# A nanobody against a Pseudomonas Sel1 repeat protein

How can a few loops grip a helical surface on which oily side chains lie among positive charges? That is the problem posed by this Sel1 repeat family protein from Pseudomonas. Its site offers leucines and aromatic rings to cover, but also lysines and arginines, whose charged tips need water or a polar partner.

Target sequence, possibly one domain of the protein: MNSEWIWRLRARLGYGVARQLLGWPWLVKQPRAWQWMQGQFSRMANLGHRDAQAFYGHLLLFRGQGFGAREEGLRLLRLAASAGDGKAAYQLGVQALKGDSRQAPDALEASCHWAQAAE

Starting nanobody: QVQLQESGGGLVQAGGSLRLSCAASGSIDSDDIMGWYRQAPGKQRELVAAIISNGRAVYANSVKGRFTISRDNAANTVYLQMNSLKPEDTAVYYCNVFAFITPFESADYWGQGTQVTVSS

In silico complex, binder last:
């Protein structure tokens, strides 16, 4: 039996469990539980799963702490958008148009993301 | 739920102007995108203009300098002022709201479309 197939199955199962645990707010507040959940999301996103990239990218953007989480979130959203995820492309356009502490607002970048999302 | 009501389309001569309006009923927040797309016969739907709540906007290159998008946050209404219209602007224009409900949910709302016809 192909061992890579088994590891991908285990990653999918861990991802599914972590997604369900997000529905329990008190658990998300626990640092070790949160760290474990992020590990599951990160593993699935790193396997190239578009939906996991979009999901974890948004999660980092809205619930992550520090600029490192924001940068990783945007990176994952760019990967998902490149693979055709419309929600990721819309979010990238919003973030480009708002700017942040390290980047000025960029209407051209936003226009490119939103034009791609409409396709 | 968001419901969109479009108005302002019609027939106009080249060089003329039209103002499209789209009122959104329901909750709109600062991260939601309001905008206009258009689809000419035999072509793909394309972005015309979009705006976020802080007033920052984007435009397709083909309409820059001629079209102006604006937003009334209190009325949840987006406007598209179309000046110097050309026959190639003829299309069905769609109001669009893309709402980020949660980090895990989003919704993409579309109007029914309004025909804009520019005669030469």
């Amino acid at each position: 039996m192909n061992s890579e197939w088994i590891w991908r199955l285990r990653a999918r199962l861990g991802y599914g469990v972590a997604r369900q645990l997000l529905g329990w707010p008190w658990l998300v507040k626990q640092p070790r539980a949160w760290q474990w959940m992020q590990g599951q999301f990160s593993r699935m996103a790193n396997l190239g799963h578009r939906d996991a990239q979009a999901f974890y990218g948004h999660l980092l953007l809205f619930r992550g702490q520090g600029f490192g989480a924001r940068e990783e979130g945007l990176r994952l959203l760019r990967l998902a958008a490149s693979a055709g995820d419309g929600k990721a492309a819309y979010q990238l356009g919003v973030q480009a148009l708002k700017g942040d502490s390290r980047q000025a607002p960029d209407a051209l970048e936003a226009s490119c993301h939103w034009a791609q999302a409409a396709e | 739920q968001v419901q969109l009501q479009e108005s302002g389309g019609g027939l106009v001569q080249a060089g003329g102007s039209l103002r499209l309006s789209c009122a959104a009923s329901g909750s709109i927040d600062s991260d939601d995108i309001m905008g206009w797309y258009r689809q000419a016969p035999g072509k793909q739907r394309e972005l015309v203009a979009a705006i976020i709540s802080n007033g920052r906007a984007v435009y397709a290159n083909s309409v820059k300098g001629r079209f102006t998008i604006s937003r009334d946050n209190a009325a949840n209404t987006v406007y598209l002022q179309m000046n110097s219209l050309k026959p190639e602007d003829t299309a069905v224009y769609y109001c669009n709201v893309f709402a980020f409900i949660t980090p895990f949910e989003s919704a993409d709302y579309w109007g029914q479309g309004t025909q804009v016809t520019v005669s030469s």

Numbering is sequential along each chain and follows no antibody scheme. Every structure and every statement about binding comes from prediction, with nothing measured.

The nanobody contacts the target mainly through its three variable loops, the CDRs. In CDR1, Asp31 forms a salt bridge with target Lys98. In CDR2, Ile52, Arg56 and Val58 gather around target Leu97, while CDR3 presents Phe98, Phe100 and Phe104. Each trial changes several binder residues in the parent sequence, the best design so far, and is compared with it.

## Trial 1: Ala50→Gly + Arg56→Tyr + Val58→Ile + Phe100→Leu

Predicted binding is reduced, and the variant has no reliable pose. In the parent sequence, Ala50 and Val58 rest against target Trp114, and Val58 also meets target Leu97, Ala107, Ala110 and Ser111. Glycine removes a methyl group and isoleucine adds one, so even these small changes could spoil a close fit.

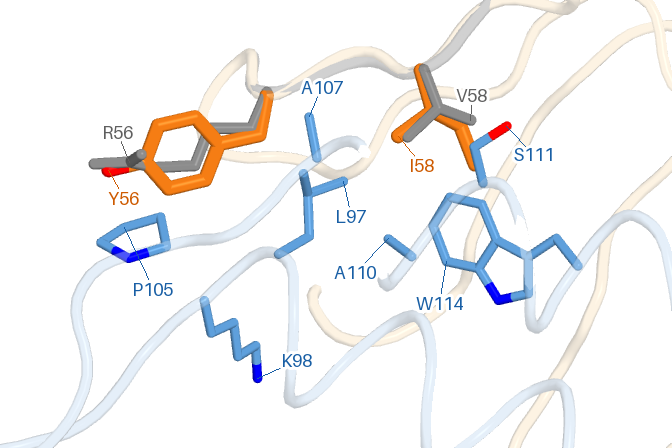
Val58→Ile and Arg56→Tyr are laid onto the parent pose near target Leu97, Pro105 and Trp114, with old side chains gray, new ones orange and target residues blue. The close-ups each come from a single predicted structure, whose polar contacts are dashed; a bond that most other predictions lack is treated as absent in the text.

## Trial 2: Phe98→Ala + Phe100→Asn + Phe104→Met + Ser106→Asn

These changes reduce predicted binding and leave the complex uncertain. They strip CDR3 of its aromatic rings: Phe98 and Phe100 lie on target Tyr90, and Phe104 on target Leu22, Phe55 and Leu59. Smaller or more flexible side chains probably cover those surfaces less well.

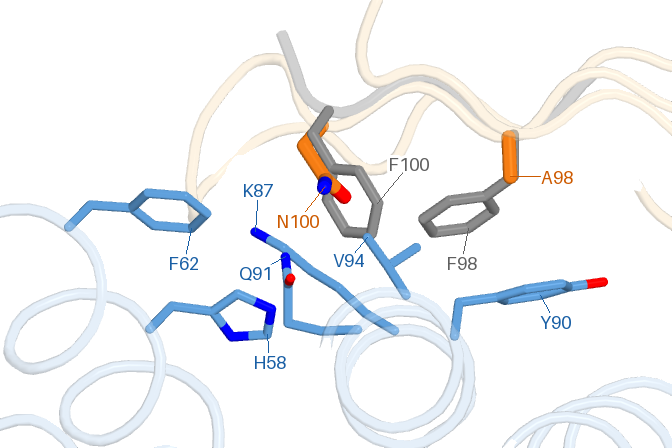
Phe100→Asn and Phe98→Ala are overlaid on the parent pose beside target Lys87, Tyr90 and Val94.

## Trial 3: Ile52→Trp + Pro103→Leu + Phe104→Trp + Glu105→Tyr

Predicted binding falls, with no dependable placement of the binder. Ile52 sits against target Leu97 and Trp114, where a large indole may not fit. Pro103, which touches target Phe62, also gives up the ring that restrains its backbone.

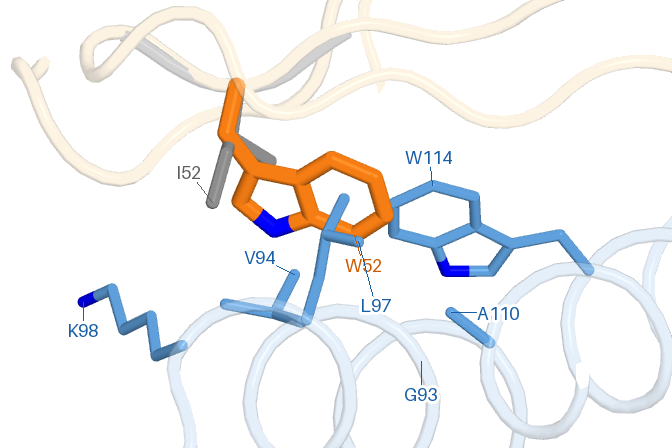
Ile52→Trp is superimposed on the parent pose near target Leu97 and Trp114.

## Trial 4: Ile33→Val + Thr102→Pro + Glu105→Pro + Ser106→Pro

Predicted binding is greatly improved, and this variant becomes the parent sequence. Pro102 covers target Leu59 and Phe62, where threonine made no lasting contact. Pro106 adds target His58 to serine's contact with target Lys87, while binder Pro105 only grazes target Arg19. The shorter Val33 keeps target Val94 and Trp114 but leaves Tyr90.

CDR3 also settles differently: Phe100 now lies against target Phe55, His58, Leu59 and Phe62, and Pro103 against target Leu22 and Gly23. Proline restricts backbone rotation, so the new prolines may hold the loop in a complementary shape, although no single change can be credited.

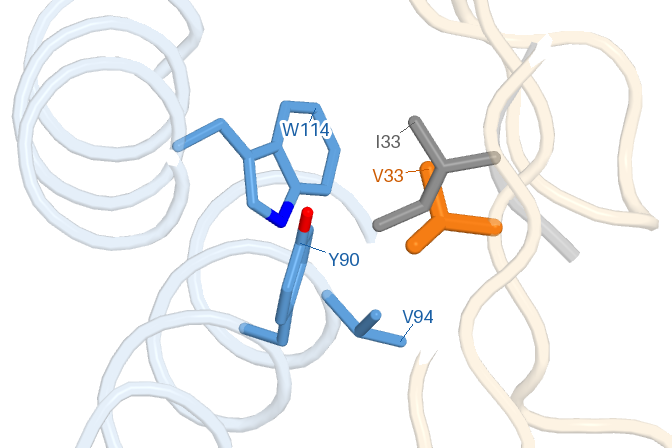
Ile33→Val is shown with target Tyr90, Val94 and Trp114.

## Trial 5: Val33→Pro + Ala50→Arg + Asn54→Gly + Phe100→Lys

Predicted binding drops sharply, and no trustworthy pose emerges. Lys100 would bring a charge into the largely nonpolar patch that Phe100 occupies. Arg50 would put a long, charged chain where only a methyl group meets target Trp114. Either could be costly.

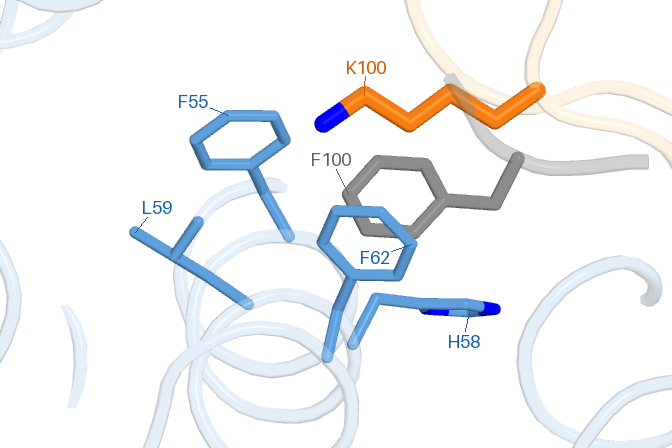
Phe100→Lys is laid onto the parent pose among target Phe55, His58, Leu59 and Phe62.

## Trial 6: Ala57→Ile + Asn96→Arg + Phe100→Gly + Pro102→Leu

The result is a large reduction in predicted binding. Gly100, having no side chain, loses the patch around target Phe55 and Phe62, and Leu102 slips from target Leu59 toward Arg63. Arg96 still touches target Tyr90 but lacks asparagine's hydrogen bond to it. Ile57 makes only glancing contacts, apparently too little to compensate.

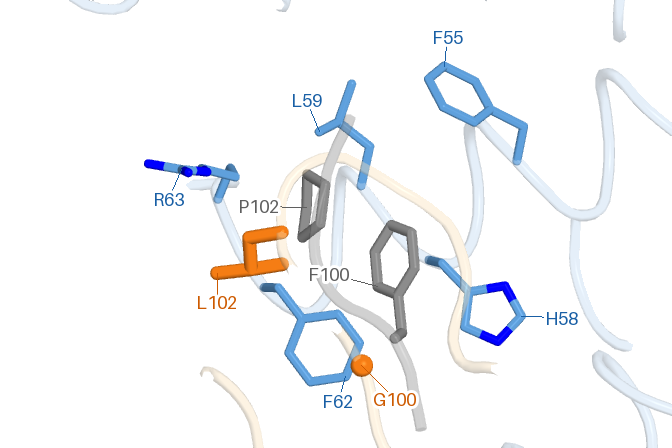
Phe100→Gly and Pro102→Leu appear with target Phe55, Leu59, Phe62 and Arg63.

## Trial 7: Ile52→Leu + Phe100→Glu + Pro102→Glu + Asp108→Asn

Predicted binding is reduced. Glu100 gains a salt bridge to target Arg63 but abandons the phenylalanine's patch, and Glu102 finds no stable partner. Leu52 loses target Val94 and Trp114, while neutral Asn108 gives up aspartate's salt bridge to target Lys87. The new ion pair, which must compete with water, seems a poor exchange for the lost packing.

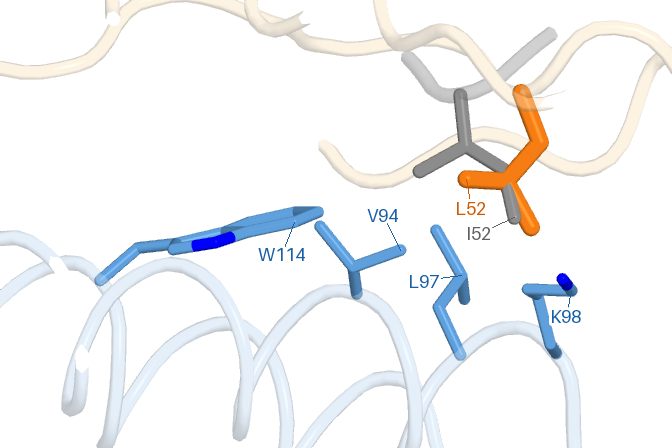
Ile52→Leu is drawn with target Val94, Leu97, Lys98 and Trp114.

## Trial 8: Arg56→Tyr + Ala57→Ser + Asn96→Tyr + Phe98→Tyr

Predicted binding is much reduced, and the pose is unresolved. Phe98 nestles among target His58, Lys87, Tyr90 and Gln91, where an added hydroxyl would need both room and a partner. The other tyrosines replace hydrogen-bonding residues: Arg56 binds the backbone of target Leu97 and Lys98, and Asn96 binds target Tyr90.

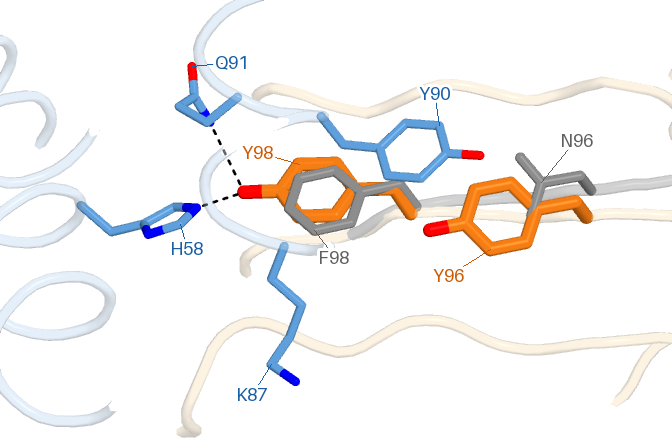
Phe98→Tyr and Asn96→Tyr are shown near target His58, Lys87, Tyr90 and Gln91.

## Trial 9: Arg56→Asp + Phe100→Ile + Pro102→Phe + Asp108→Ser

This combination lowers predicted binding substantially. Ile100 only brushes target His58 and Gln91, suggesting that hydrophobicity cannot stand in for a flat ring. Phe102 reaches target Leu59 and Arg63 but loses Phe62. Asp56, whose carboxylate cannot donate hydrogen bonds, loses arginine's hold on the target backbone, and Ser108 drops the salt bridge to target Lys87.

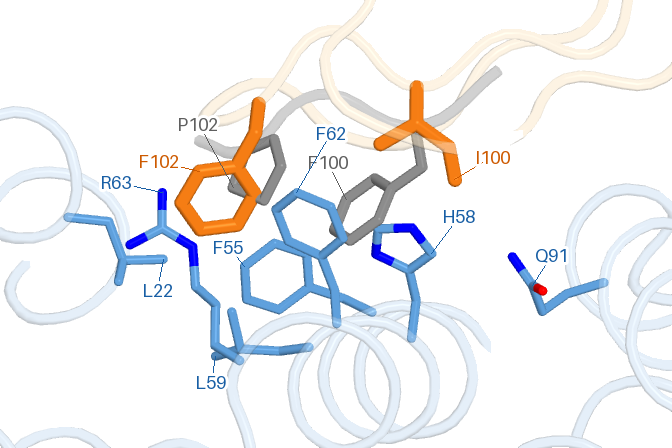
Phe100→Ile and Pro102→Phe are pictured with target His58, Leu59, Phe62 and Arg63.

## Trial 10: Ala50→His + Ala57→Val + Phe100→Tyr + Pro103→Arg

A steep fall in predicted binding follows, with no credible pose. Tyr100 keeps the aromatic ring, so its hydroxyl may be unwelcome, or the fault may lie elsewhere. His50 adds bulk beside target Trp114, and Arg103 replaces a compact proline against target Leu22 and Gly23.

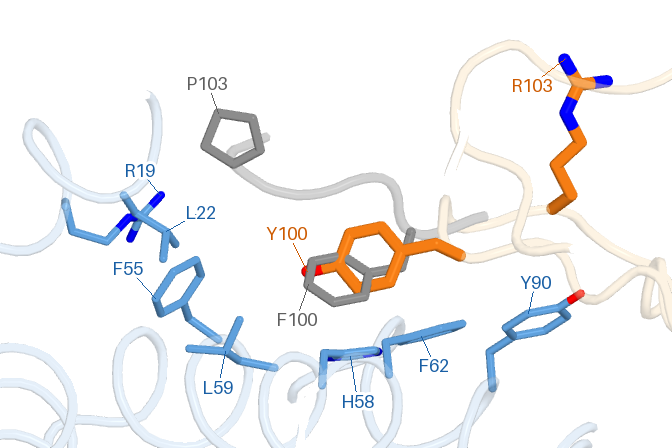
Phe100→Tyr and Pro103→Arg are shown with target Arg19, Leu22, Phe55 and Phe62.

## Trial 11: Val33→Ile + Ala50→Leu + Pro102→Thr + Asp108→Pro

Predicted binding is strongly reduced, and the binder cannot be placed with confidence. Positions 33 and 50 both face target Trp114, so enlarging them together may crowd it. Thr102 undoes the proline that covers target Leu59 and Phe62, and Pro108 has no charge to offer target Lys87.

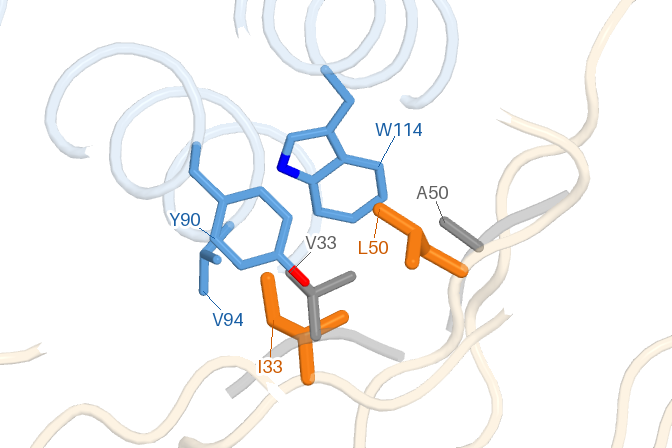
Val33→Ile and Ala50→Leu appear beside target Tyr90, Val94 and Trp114.

## Trial 12: Asp29→Trp + Phe98→Asn + Pro103→Glu + Pro105→Glu

Here predicted binding falls a long way, leaving no reliable complex. Asn98 is small and polar where a ring lay against target Tyr90 and its neighbours. Exchanging two prolines for glutamates probably loosens CDR3, and brings charge to the contact with target Leu22.

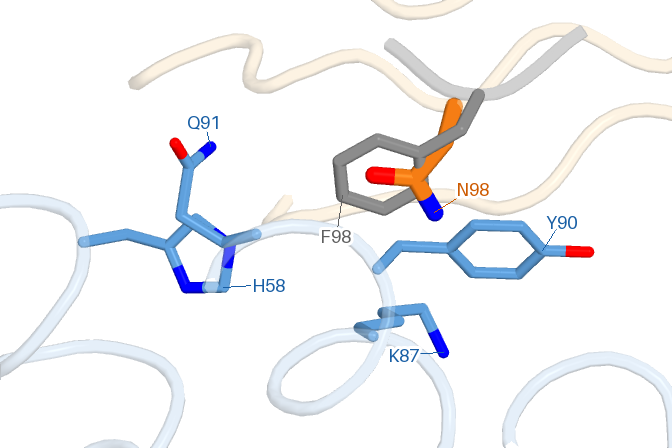
Phe98→Asn is drawn among target His58, Lys87, Tyr90 and Gln91.

## Trial 13: Asp29→Ser + Asn54→Glu + Arg56→Asn + Asp108→His

Predicted binding is essentially unchanged, and the parent sequence stays. Ser29 and Glu54 give up only faint contacts. Asn56 touches target Leu97 without arginine's backbone hydrogen bonds, and His108 keeps target Tyr90 but loses the salt bridge to target Lys87. Meanwhile, Pro106 gains a backbone hydrogen bond to that lysine and Val33 regains target Tyr90, perhaps offsetting the losses.

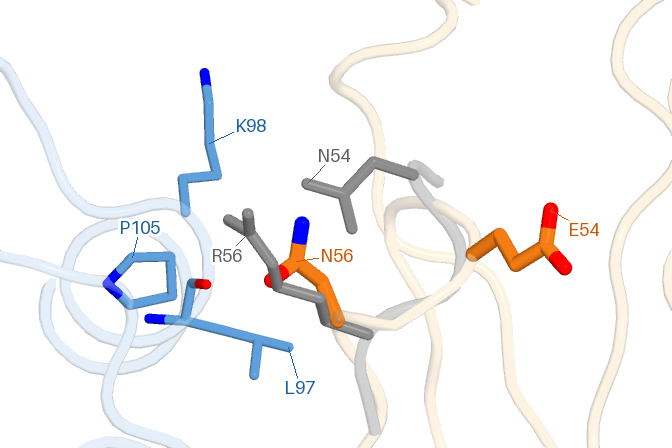
Arg56→Asn and Asn54→Glu are shown near target Leu97, Lys98 and Pro105.

## Trial 14: Asp29→Arg + Phe100→Thr + Pro102→Tyr + Pro106→Leu

These changes cut predicted binding heavily. Of the phenylalanine's partners, Thr100 retains only target Phe62, and Tyr102 merely skims target Arg63. Leu106 preserves contact with target His58 and Lys87, so the damage more likely lies at positions 100 and 102, or in the loss of Asp31's salt bridge to target Lys98.

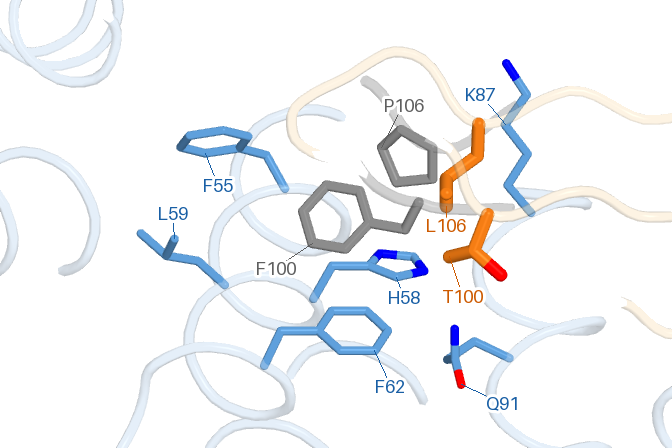
Pro106→Leu and Phe100→Thr appear with target Phe55, His58, Phe62 and Lys87.

## Trial 15: Ile52→Asn + Ala57→Thr + Pro102→Thr + Pro103→Val

Predicted binding is far lower, and the pose is uncertain. Asn52 puts an amide where isoleucine meets target Val94, Leu97, Lys98 and Trp114. CDR3 also loses the prolines that contact target Leu59 and Leu22, so either loop could be responsible.

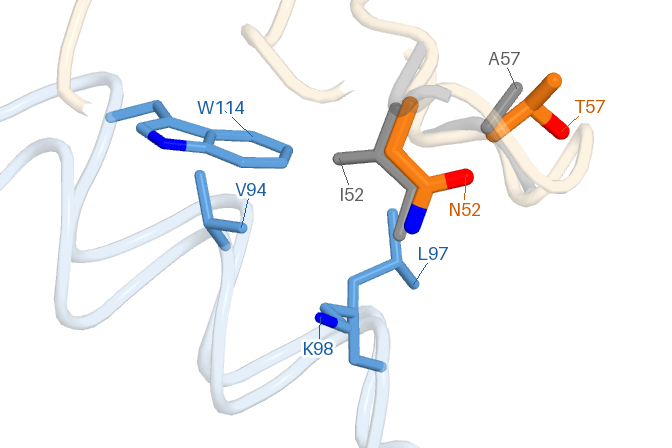
Ile52→Asn and Ala57→Thr are overlaid on the parent pose near target Val94, Leu97 and Trp114.

## Trial 16: Ile52→Thr + Arg56→Asn + Ala99→Gly + Asp108→His

Predicted binding is improved, and these changes are carried into the parent sequence. Thr52, branched like isoleucine but smaller, keeps target Leu97 and Lys98 while releasing Val94 and Trp114. Asn56 reproduces arginine's hydrogen bonds to the backbone of target Leu97 and Lys98, and Asn54 gains one to the Lys98 backbone. Framework Leu47 picks up target Trp114 as Val33 and Tyr37 lose their links to it. His108 rests on target Tyr90 with no salt bridge, and Gly99, like the alanine, makes no lasting contact.

Asn56 and His108 also appear in trial 13, which brings no gain. The difference therefore probably comes from Thr52, Gly99 or keeping Asp29 and Asn54, perhaps by letting CDR2 sit closer to the target backbone.

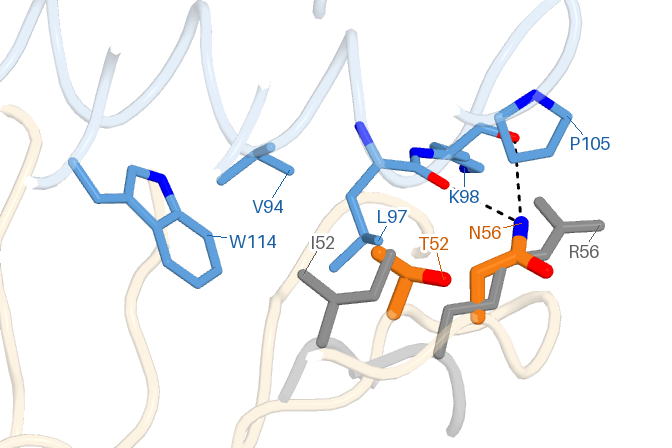
Arg56→Asn and Ile52→Thr are shown with target Leu97, Lys98, Pro105 and Trp114.

## Trial 17: Ser30→Val + Asn56→Ala + Pro102→Leu + Pro106→Ser

This set reduces predicted binding. Ala56 has no amide to bond with the target backbone and also loses target Pro105. Ser106 trades a backbone hydrogen bond with target Lys87 for a hydrogen bond to target His58. Leu102 keeps proline's partners, target Leu59 and Arg63, so any cost there is not evident from the contacts and may reflect a looser loop.

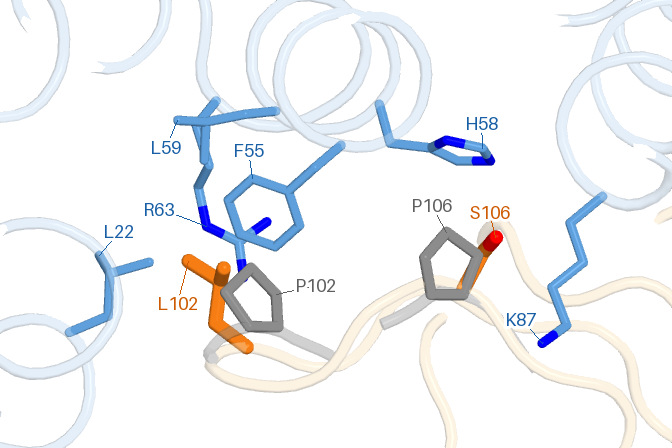
Pro102→Leu and Pro106→Ser are drawn with target His58, Leu59, Arg63 and Lys87.

## Trial 18: Thr52→Lys + Ser53→Met + Asn54→Ser + Asn96→Leu

Predicted binding suffers a large reduction, with no dependable pose. Thr52, Ser53 and Asn54 all contact target Lys98, the latter two through hydrogen bonds. Lys52 would bring like charges together, and Met53 removes a hydroxyl, so this polar cluster is plausibly disrupted.

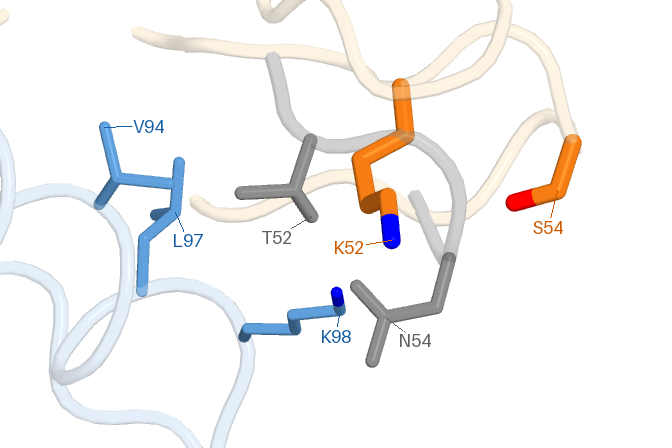
Thr52→Lys and Asn54→Ser are laid onto the parent pose beside target Val94, Leu97 and Lys98.

## Trial 19: Phe98→Tyr + Phe100→Asp + Pro103→Tyr + His108→Tyr

Predicted binding is greatly reduced, and no convincing complex results. Asp100 offers a short, charged side chain to the patch around target Phe55 and Leu59, likely at a heavy cost in shedding water. The tyrosines add bulk against target Tyr90 and Leu22, though their separate effects are unknown.

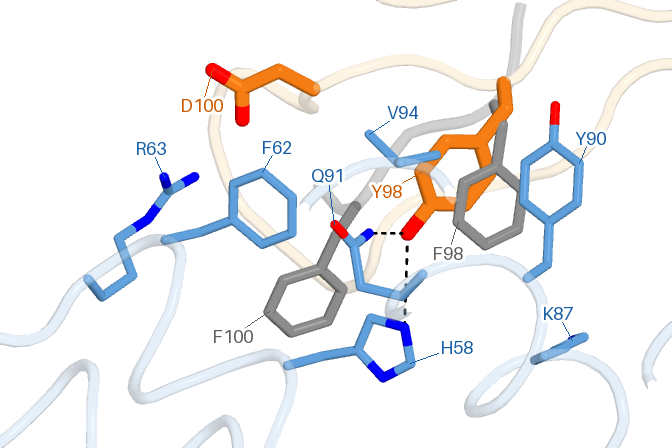
Phe98→Tyr and Phe100→Asp are superimposed on the parent pose near target His58, Phe62 and Tyr90.

## The resulting design

The best design comes from trial 16 and combines Ile33→Val + Ile52→Thr + Arg56→Asn + Ala99→Gly + Thr102→Pro + Glu105→Pro + Ser106→Pro + Asp108→His. Its predicted binding is greatly improved over the start, although the modelled interface is only moderately confident.

Final sequence: QVQLQESGGGLVQAGGSLRLSCAASGSIDSDDVMGWYRQAPGKQRELVAAITSNGNAVYANSVKGRFTISRDNAANTVYLQMNSLKPEDTAVYYCNVFGFIPPFPPAHYWGQGTQVTVSS

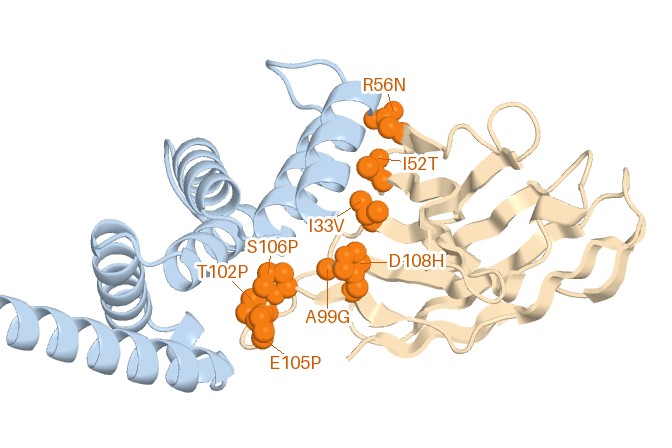
The whole final complex has the target in pale blue and the binder in pale orange, with side chains that differ from the start as orange spheres.

## What this target wants from a binder

The predictions favor a proline-rich CDR3 bearing two phenylalanines. Binder Phe100 covers target Phe55, His58, Leu59 and Phe62, and Phe98 lies against target Lys87, Tyr90 and Gln91. Prolines at 102, 103 and 106 meet target Leu59, Leu22 and His58, respectively, and probably also shape the loop. Every variant that replaces one of these residues has reduced predicted binding, though always alongside other changes.

Around target Leu97 and Lys98, the models favor compact polar side chains: Thr52 for packing, Ser53, Asn54 and Asn56 for hydrogen bonds, and Asp31 for a salt bridge. Target Trp114 is served by nonpolar Leu47, Ala50 and Val58. The salt bridge to target Lys87 appears dispensable when His108 lies against target Tyr90.

The predictions discourage bulk at binder positions 50 and 52, charge or lost ring area at 100, and removal of the CDR3 prolines. Despite the site's positive charges, they favor close packing and well-placed hydrogen bonds over added acidic residues.